Every verdict on binding below comes from interface scores calculated on predicted structures, so structures and outcomes alike are computed, not measured.

The target, DUF4258 domain-containing protein: MRFTKHAEDKLKLLKEHGFNIPENFVEEVVRSPDFITYEKYGRKAAYRRLDDRLALRVIYEEVGNEIVVVTVMVVRRARYEKNSVR
The starting binder, a nanobody, numbered sequentially along the chain shown: QVQLQESGGGLVQPGGSLRLSCAASGFTVNTYTMGWFRQAPGKEREFVAASSYVFGSTNYADSVKGRFTISTDNAKNTVYLQMNSLNSGDTAVYYCAASRSPTARLRSPSEYDYWGQGTQVTVSS

### Design 1

What happens when the starting nanobody, the first baseline, takes tryptophan in place of Asn30 in CDR1 and proline in place of Thr103 in CDR3?

Prediction: affinity falls sharply, and the baseline stays. Asn30 had hydrogen-bonded to the target's Asn24, and Thr103 had rested against its Asp51. The model places neither replacement reliably. One possible reason is size: tryptophan is far bulkier than the asparagine it replaces.

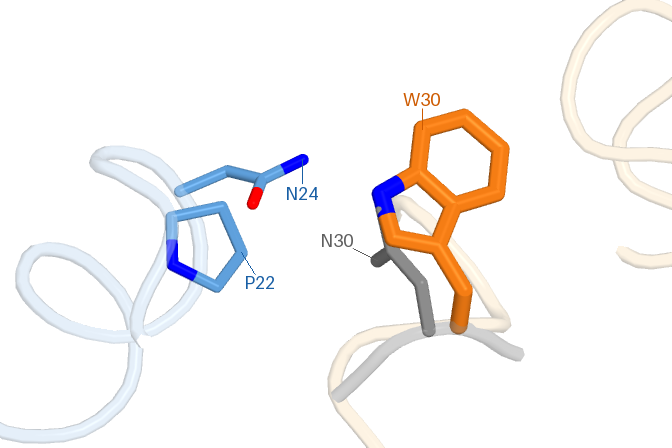
Tryptophan (orange) in place of Asn30 (gray), with the target's Pro22 and Asn24 in blue. Here and below, any dashes link polar atoms that lie close in one sampled model; the text counts only contacts that most of the models share.

### Design 2

Now two CDR3 changes: tyrosine in place of Arg100 and tyrosine in place of Pro102. How does the baseline respond?

Prediction: strongly deleterious. Arg100 had formed a salt bridge with the target's Asp34, hydrogen-bonded to the backbone of Ser32 and lain along Arg48, while Pro102 had nestled against Phe25 and Leu50. Neither tyrosine gets a trustworthy position. A likely factor is charge, since tyrosine cannot replace arginine's salt bridge to Asp34.

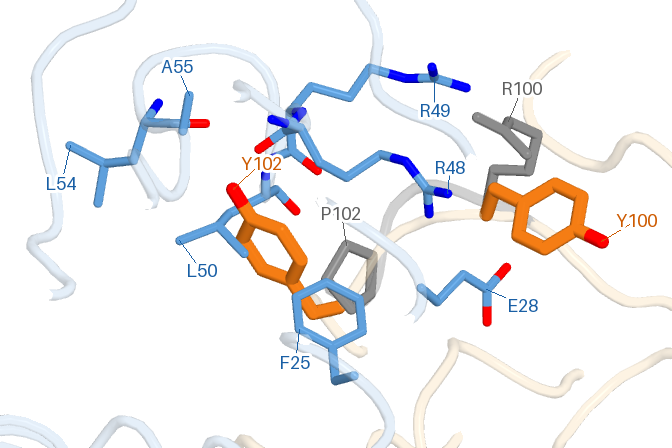
Tyrosines in place of Arg100 and Pro102, laid onto the earlier design's pose, near the target's Phe25, Arg48, Arg49 and Leu50.

### Design 3

Three changes arrive together: leucine in place of Thr28 and tyrosine in place of Thr31, both in CDR1, and lysine in place of Tyr53 in CDR2. Does the interface gain or lose?

Prediction: affinity rises by a large margin, and all three changes pass into the new baseline. Thr31 had touched the target's Asn24 and Phe25; Tyr31 covers both, reaches Glu28 as well, and its backbone hydrogen-bonds to Arg48. Leu28 and Lys53 make no steady contact, and Tyr53's contacts with Asn20 and Pro22 are gone. So are the hydrogen bonds from Asn30 to Asn24 and from Tyr32 to Glu28. Ser99 gains one to Arg49, and Phe55 moves from Phe19 to Ile21. The larger aromatic surface of Tyr31 plausibly helps, though the three changes were never separated.

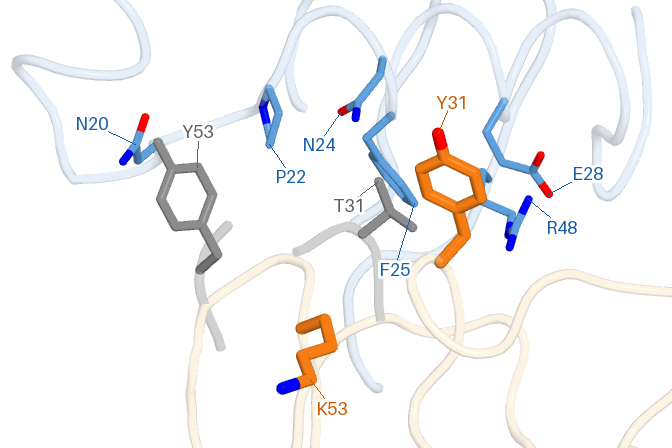
Tyrosine in place of Thr31 and lysine in place of Tyr53, with the target's Asn20, Pro22, Asn24, Phe25, Glu28 and Arg48.

### Design 4

In CDR3, alanine goes in place of Ser99 and glycine in place of Thr103. What does trimming these two side chains do?

Prediction: this pair is expected to reduce affinity greatly, so the baseline holds. Ser99's hydrogen bond to the target's Arg49 disappears, as alanine's side chain cannot form one. Thr103's contact with Asp51 gives way to a backbone-to-backbone hydrogen bond between Gly103 and Leu50. Arg100 also gains contact with Arg49, while the binder's Glu111 ends up near Asp52, another negative charge. With contacts both won and lost, the size of the fall is not fully explained.

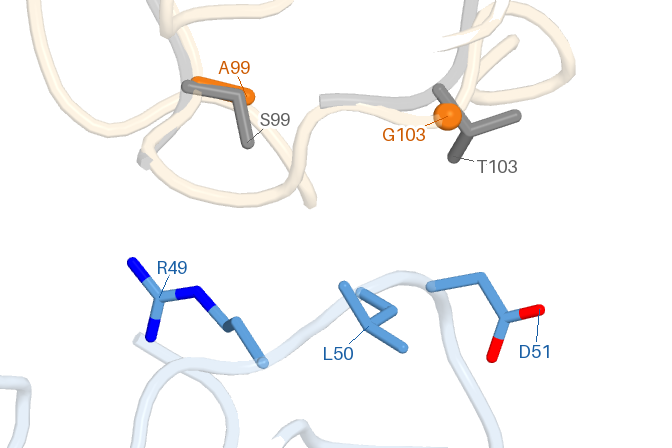
Glycine in place of Thr103 and alanine in place of Ser99, beside the target's Arg49, Leu50 and Asp51.

### Design 5

Can the baseline accept leucine in place of Phe55 in CDR2, along with threonine in place of Ser99 and asparagine in place of Ser101 in CDR3?

Prediction: a steep drop in affinity. Phe55 had packed against the target's Ile21, Ser99 had hydrogen-bonded to Arg49, and Ser101 had touched Arg49 while its side chain hydrogen-bonded to the backbone of Leu50. None of the three new residues settles into a dependable position. Leucine is greasy but lacks phenylalanine's aromatic ring, which may matter here.

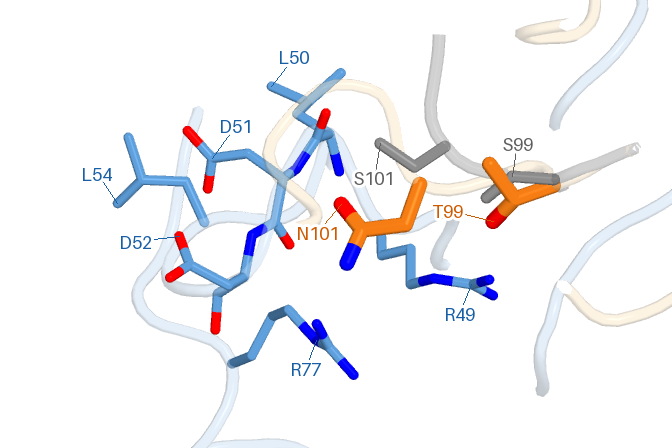
Asparagine in place of Ser101 and threonine in place of Ser99, laid onto the earlier design's pose, near the target's Arg49, Leu50, Asp51 and Asp52.

### Design 6

Would tryptophan in place of Tyr31 in CDR1, joined by glycine in place of Pro102 in CDR3, suit the target?

Prediction: strongly deleterious. The baseline's Tyr31 spans the target's Asn24, Phe25 and Glu28, with its backbone bonded to Arg48; Pro102 sits against Phe25 and Leu50. Both contacts become uncertain. Glycine has no side chain to fill proline's place, a plausible part of the loss.

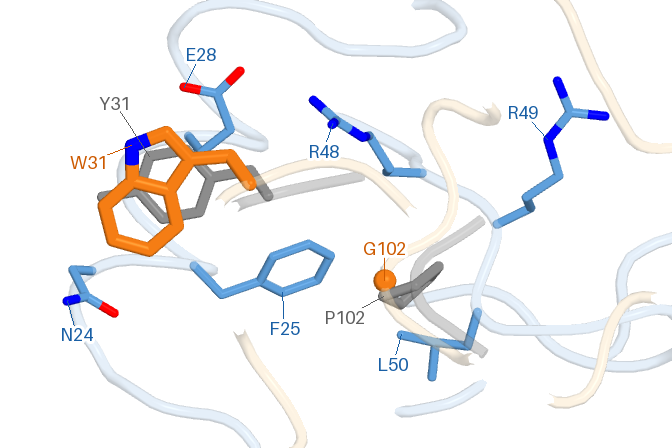
Tryptophan in place of Tyr31 and glycine in place of Pro102, with the target's Asn24, Phe25, Glu28, Arg48, Arg49 and Leu50.

### Design 7

Threonine replaces Tyr31 and leucine replaces Tyr32 in CDR1, and leucine replaces Ser101 in CDR3. Where does predicted affinity go?

Prediction: far down. Tyr31 had been in broad contact with the target's Asn24, Phe25 and Glu28, whereas Tyr32 only grazed Glu28, Ser32 and Arg48. Ser101 had supplied hydrogen bonding to Leu50's backbone. The model commits to no position for any replacement. Losing the aromatic ring at 31 is a reasonable suspect, but three changes share the result.

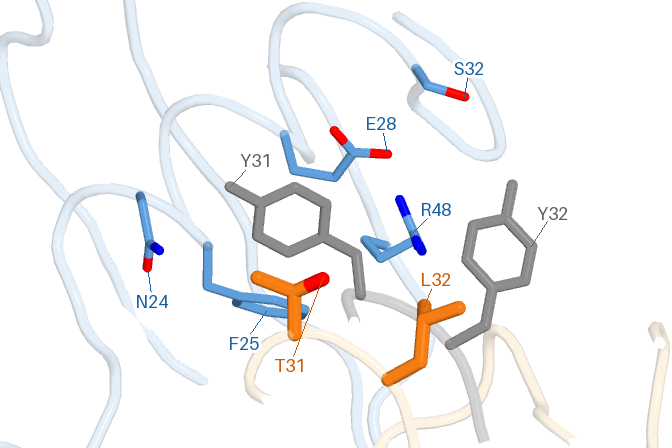
Threonine in place of Tyr31 and leucine in place of Tyr32, near the target's Asn24, Phe25, Glu28, Ser32 and Arg48.

### Design 8

What follows from serine in place of Tyr31 in CDR1, with isoleucine in place of Pro102 and glycine in place of Arg105 in CDR3?

Prediction: affinity drops heavily, leaving the baseline as it was. Tyr31 and Pro102 had both leaned on the target's Phe25, and Arg105 had formed a salt bridge with Asp51. Glycine carries no charge to keep that bridge, which may contribute. The new side chains cannot be placed with confidence.

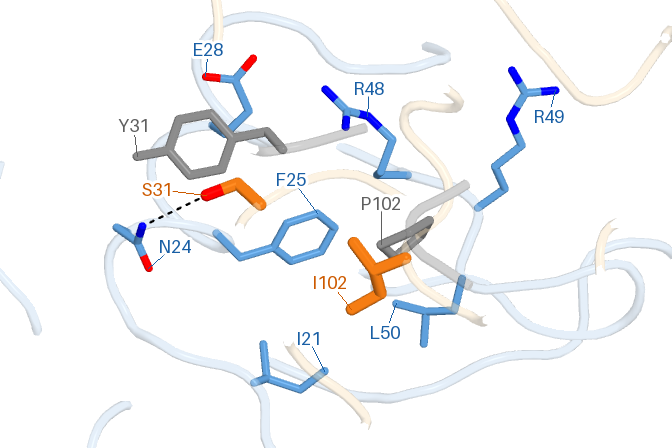
Isoleucine in place of Pro102 and serine in place of Tyr31, with the target's Ile21, Asn24, Phe25, Glu28, Arg48, Arg49 and Leu50.

### Design 9

Two CDR3 changes: asparagine in place of Thr103 and histidine in place of Glu111. Better or worse than the baseline?

Prediction: beneficial, by a clear margin, so both changes join the baseline. Asn103 makes only slight contact with the target's Leu50 and Asp51, less than Thr103 made with Asp51. Glu111's backbone hydrogen bond to Arg49 is lost, but His111 packs against Asp52. Phe55 gains contact with Phe25, while Ser99 and Ser101 let go of Arg49. Taking a negative charge away from the acidic Asp51 and Asp52 may be what helps; the pair was not tested apart.

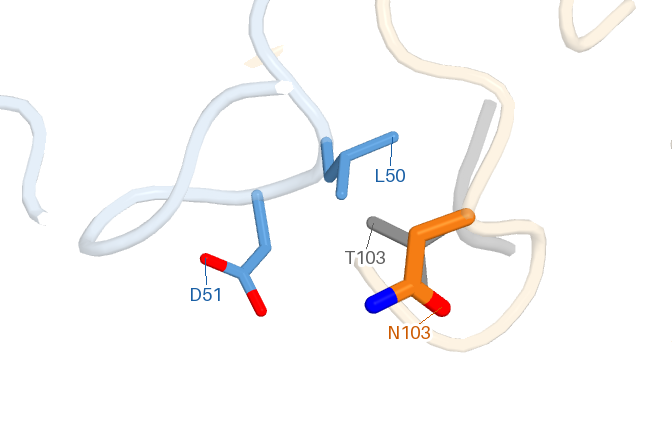
Asparagine in place of Thr103, beside the target's Leu50 and Asp51.

### Design 10

In CDR2, phenylalanine goes in place of Val54 and valine in place of Phe55; in CDR3, glutamate goes in place of Pro102. Does this rearrangement work?

Prediction: it is expected to reduce affinity severely. Val54 had packed on the target's Pro22 and Phe25, Phe55 on Ile21, Pro22 and Phe25, and Pro102 on Phe25 and Leu50. None of these contacts can be relied on afterward. Glutamate brings a charge to a greasy spot, one plausible cost.

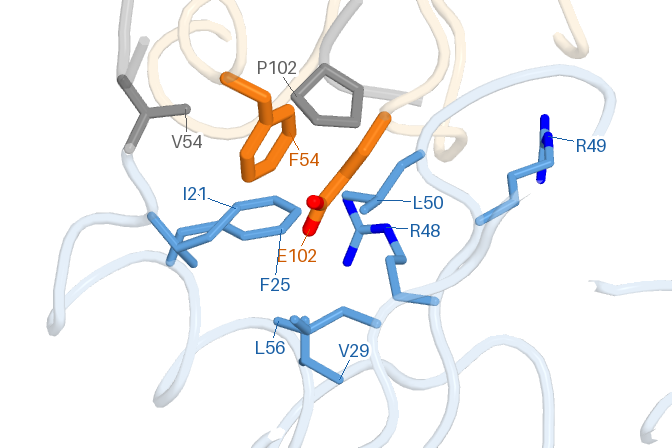
Phenylalanine in place of Val54 and glutamate in place of Pro102, laid onto the earlier design's pose, near the target's Ile21, Phe25, Arg49 and Leu50.

### Design 11

How does the baseline fare with threonine in place of Tyr31 in CDR1, and leucine in place of Ser101 and alanine in place of Pro102 in CDR3?

Prediction: much worse. The contacts at stake are Tyr31's with the target's Asn24, Phe25 and Glu28, Ser101's hydrogen bond to the backbone of Leu50, and Pro102's packing on Phe25 and Leu50. All become unclear. Leucine's side chain cannot hydrogen-bond, so that link, at least, probably goes.

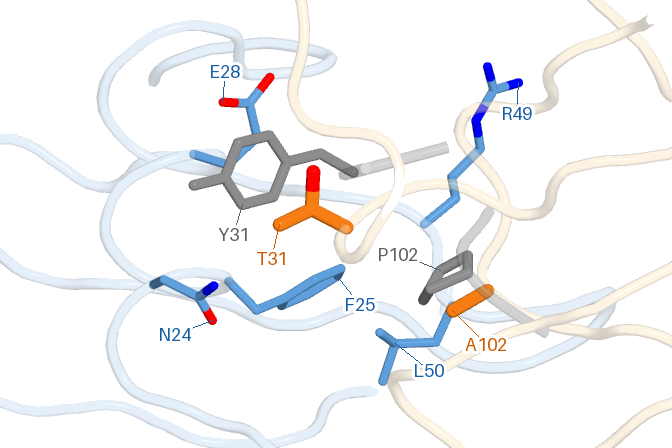
Threonine in place of Tyr31 and alanine in place of Pro102, with the target's Asn24, Phe25, Glu28, Arg49 and Leu50.

### Design 12

Lysine replaces Tyr31 in CDR1, while asparagine replaces Ser101 and methionine replaces Leu106 in CDR3. What is the effect?

Prediction: strongly deleterious. Tyr31's broad contact and Ser101's hydrogen bond to Leu50 are no longer assured, nor is Leu106's packing on the target's Asp51. Lysine puts a positive charge where an aromatic ring had been, close to the target's Arg48, which may count against it.

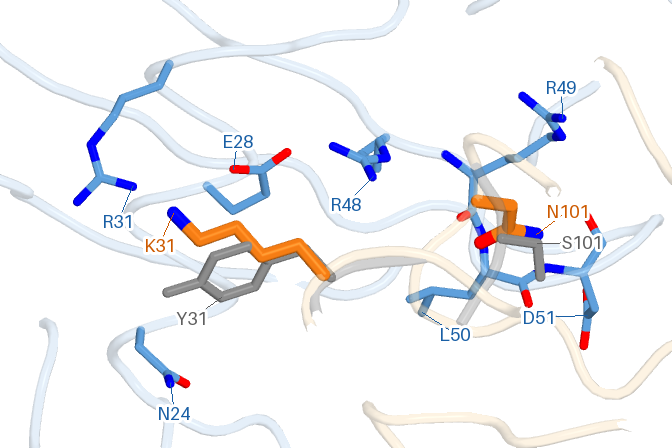
Lysine in place of Tyr31 and asparagine in place of Ser101, laid onto the earlier design's pose, near the target's Asn24, Glu28, Arg48, Arg49 and Leu50.

### Design 13

Lysine in place of Ser101 and asparagine in place of Asp113, both in CDR3: can the baseline absorb them?

Prediction: affinity falls by a wide margin. Asp113 had formed a salt bridge with the target's Arg49, and Ser101 had hydrogen-bonded to Leu50's backbone. Asparagine is neutral, so the salt bridge cannot survive, a likely contributor alongside the change at 101.

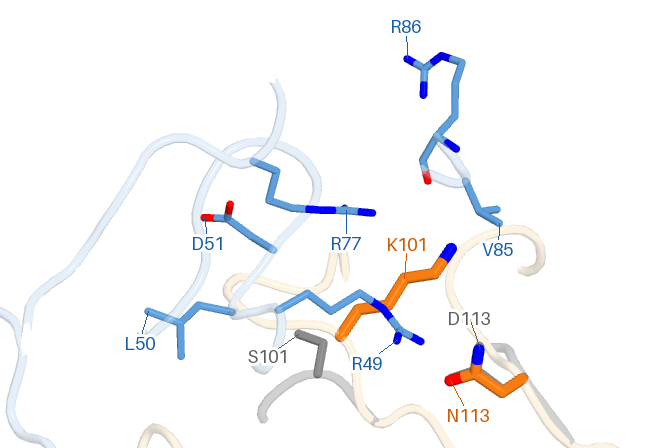
Lysine in place of Ser101 and asparagine in place of Asp113, laid onto the earlier design's pose, near the target's Arg49, Leu50, Asp51 and Arg86.

### Design 14

One change per loop: serine in place of Tyr31 in CDR1, leucine in place of Val54 in CDR2, threonine in place of His111 in CDR3. What results?

Prediction: a large loss of affinity. Tyr31 and Val54 had both packed on the target's Phe25, and His111 on Asp52. The replacements have no settled place in the model. Serine is much too small to cover the surface that Tyr31 covered, which may explain part of the loss.

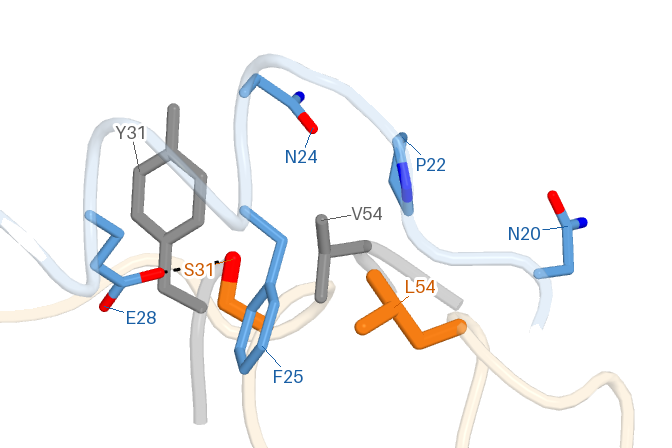
Serine in place of Tyr31 and leucine in place of Val54, with the target's Asn20, Pro22, Asn24, Phe25 and Glu28.

### Design 15

What if isoleucine stands in place of Phe55 in CDR2 and asparagine in place of Arg100 in CDR3?

Prediction: strongly deleterious. In the baseline, Arg100 pairs with the target's Asp34, hydrogen-bonds to Ser32 and Pro33, and lies against Arg48; Phe55 packs on Ile21, Pro22 and Phe25. Neither set of contacts is dependable now. Asparagine has no charge to offer Asp34, a probable weakness.

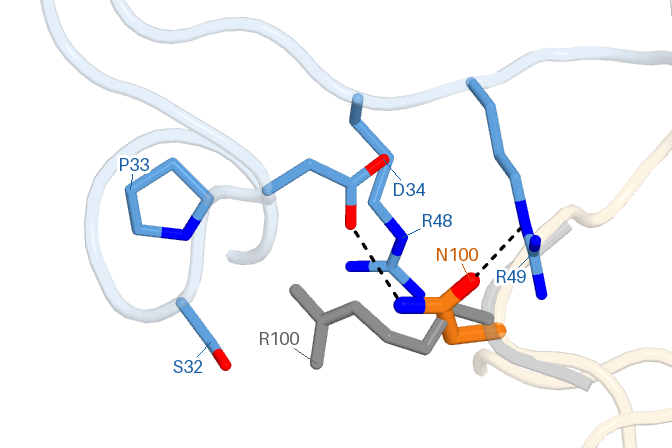
Asparagine in place of Arg100, with the target's Ser32, Pro33, Asp34, Arg48 and Arg49.

### Design 16

Finally, alanine replaces Tyr31 in CDR1, and valine replaces Arg100 and aspartate replaces Ser101 in CDR3. Does affinity hold?

Prediction: no, it falls steeply, and the baseline is unchanged. Tyr31's broad contact, Arg100's salt bridge to the target's Asp34 and Ser101's hydrogen bond to Leu50 are all put in doubt. Valine can neither pair with Asp34 nor hydrogen-bond through its side chain, so its share may be substantial.

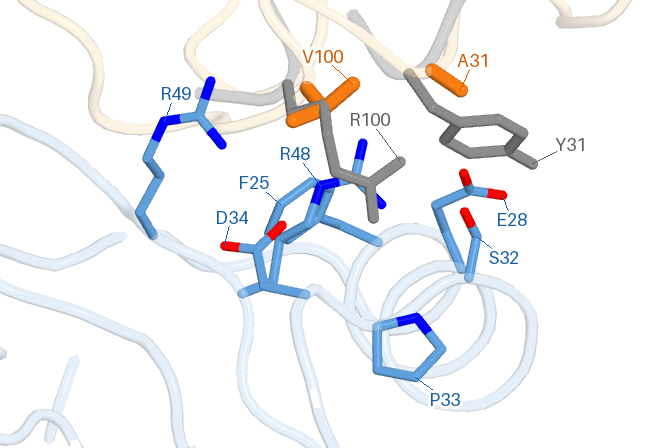
Valine in place of Arg100 and alanine in place of Tyr31, laid onto the earlier design's pose, near the target's Phe25, Glu28, Ser32, Asp34 and Arg48.

### The best design

The best design is the baseline set by Design 9. It carries Leu28, Tyr31, Lys53, Asn103 and His111, and its predicted affinity is far above the start's.

Final sequence: QVQLQESGGGLVQPGGSLRLSCAASGFLVNYYTMGWFRQAPGKEREFVAASSKVFGSTNYADSVKGRFTISTDNAKNTVYLQMNSLNSGDTAVYYCAASRSPNARLRSPSHYDYWGQGTQVTVSS

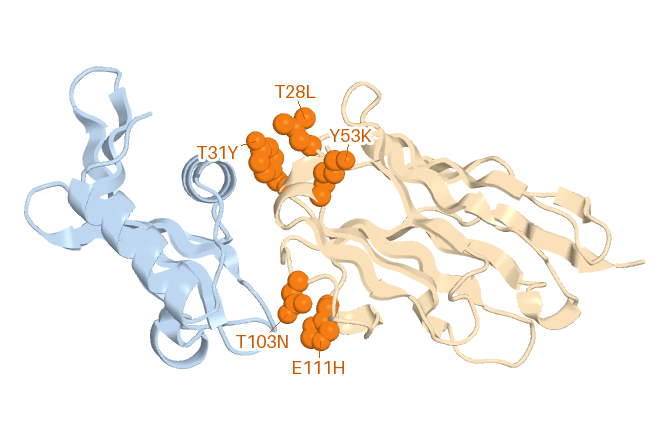
The whole final complex, target in pale blue and binder in pale orange, with the side chains that differ from the start as orange spheres.

### What this target wants from a binder

The predictions favor a greasy, aromatic patch over the target's Ile21, Pro22 and Phe25, flanked by precise polar contacts. At 31, tyrosine is favored; tryptophan, threonine, serine, lysine and alanine all appear in designs that fall. At 55, phenylalanine is favored over leucine, valine and isoleucine, and at 54 valine over bulkier phenylalanine or leucine.

In CDR3, position 100 calls for arginine, whose positive charge meets Asp34. Position 101 favors small, polar serine, and 102 favors proline, with its compact, rigid ring. An acid at 113 suits Arg49, while histidine rather than glutamate at 111 seems to suit the acidic stretch at Asp51 and Asp52.

Best avoided, then, are lost charge at 100, larger side chains at 101, and any tested substitute for Pro102. Since every design combined changes, these are leanings, not isolated effects, and Leu28 and Lys53 have no steady contact to account for their part.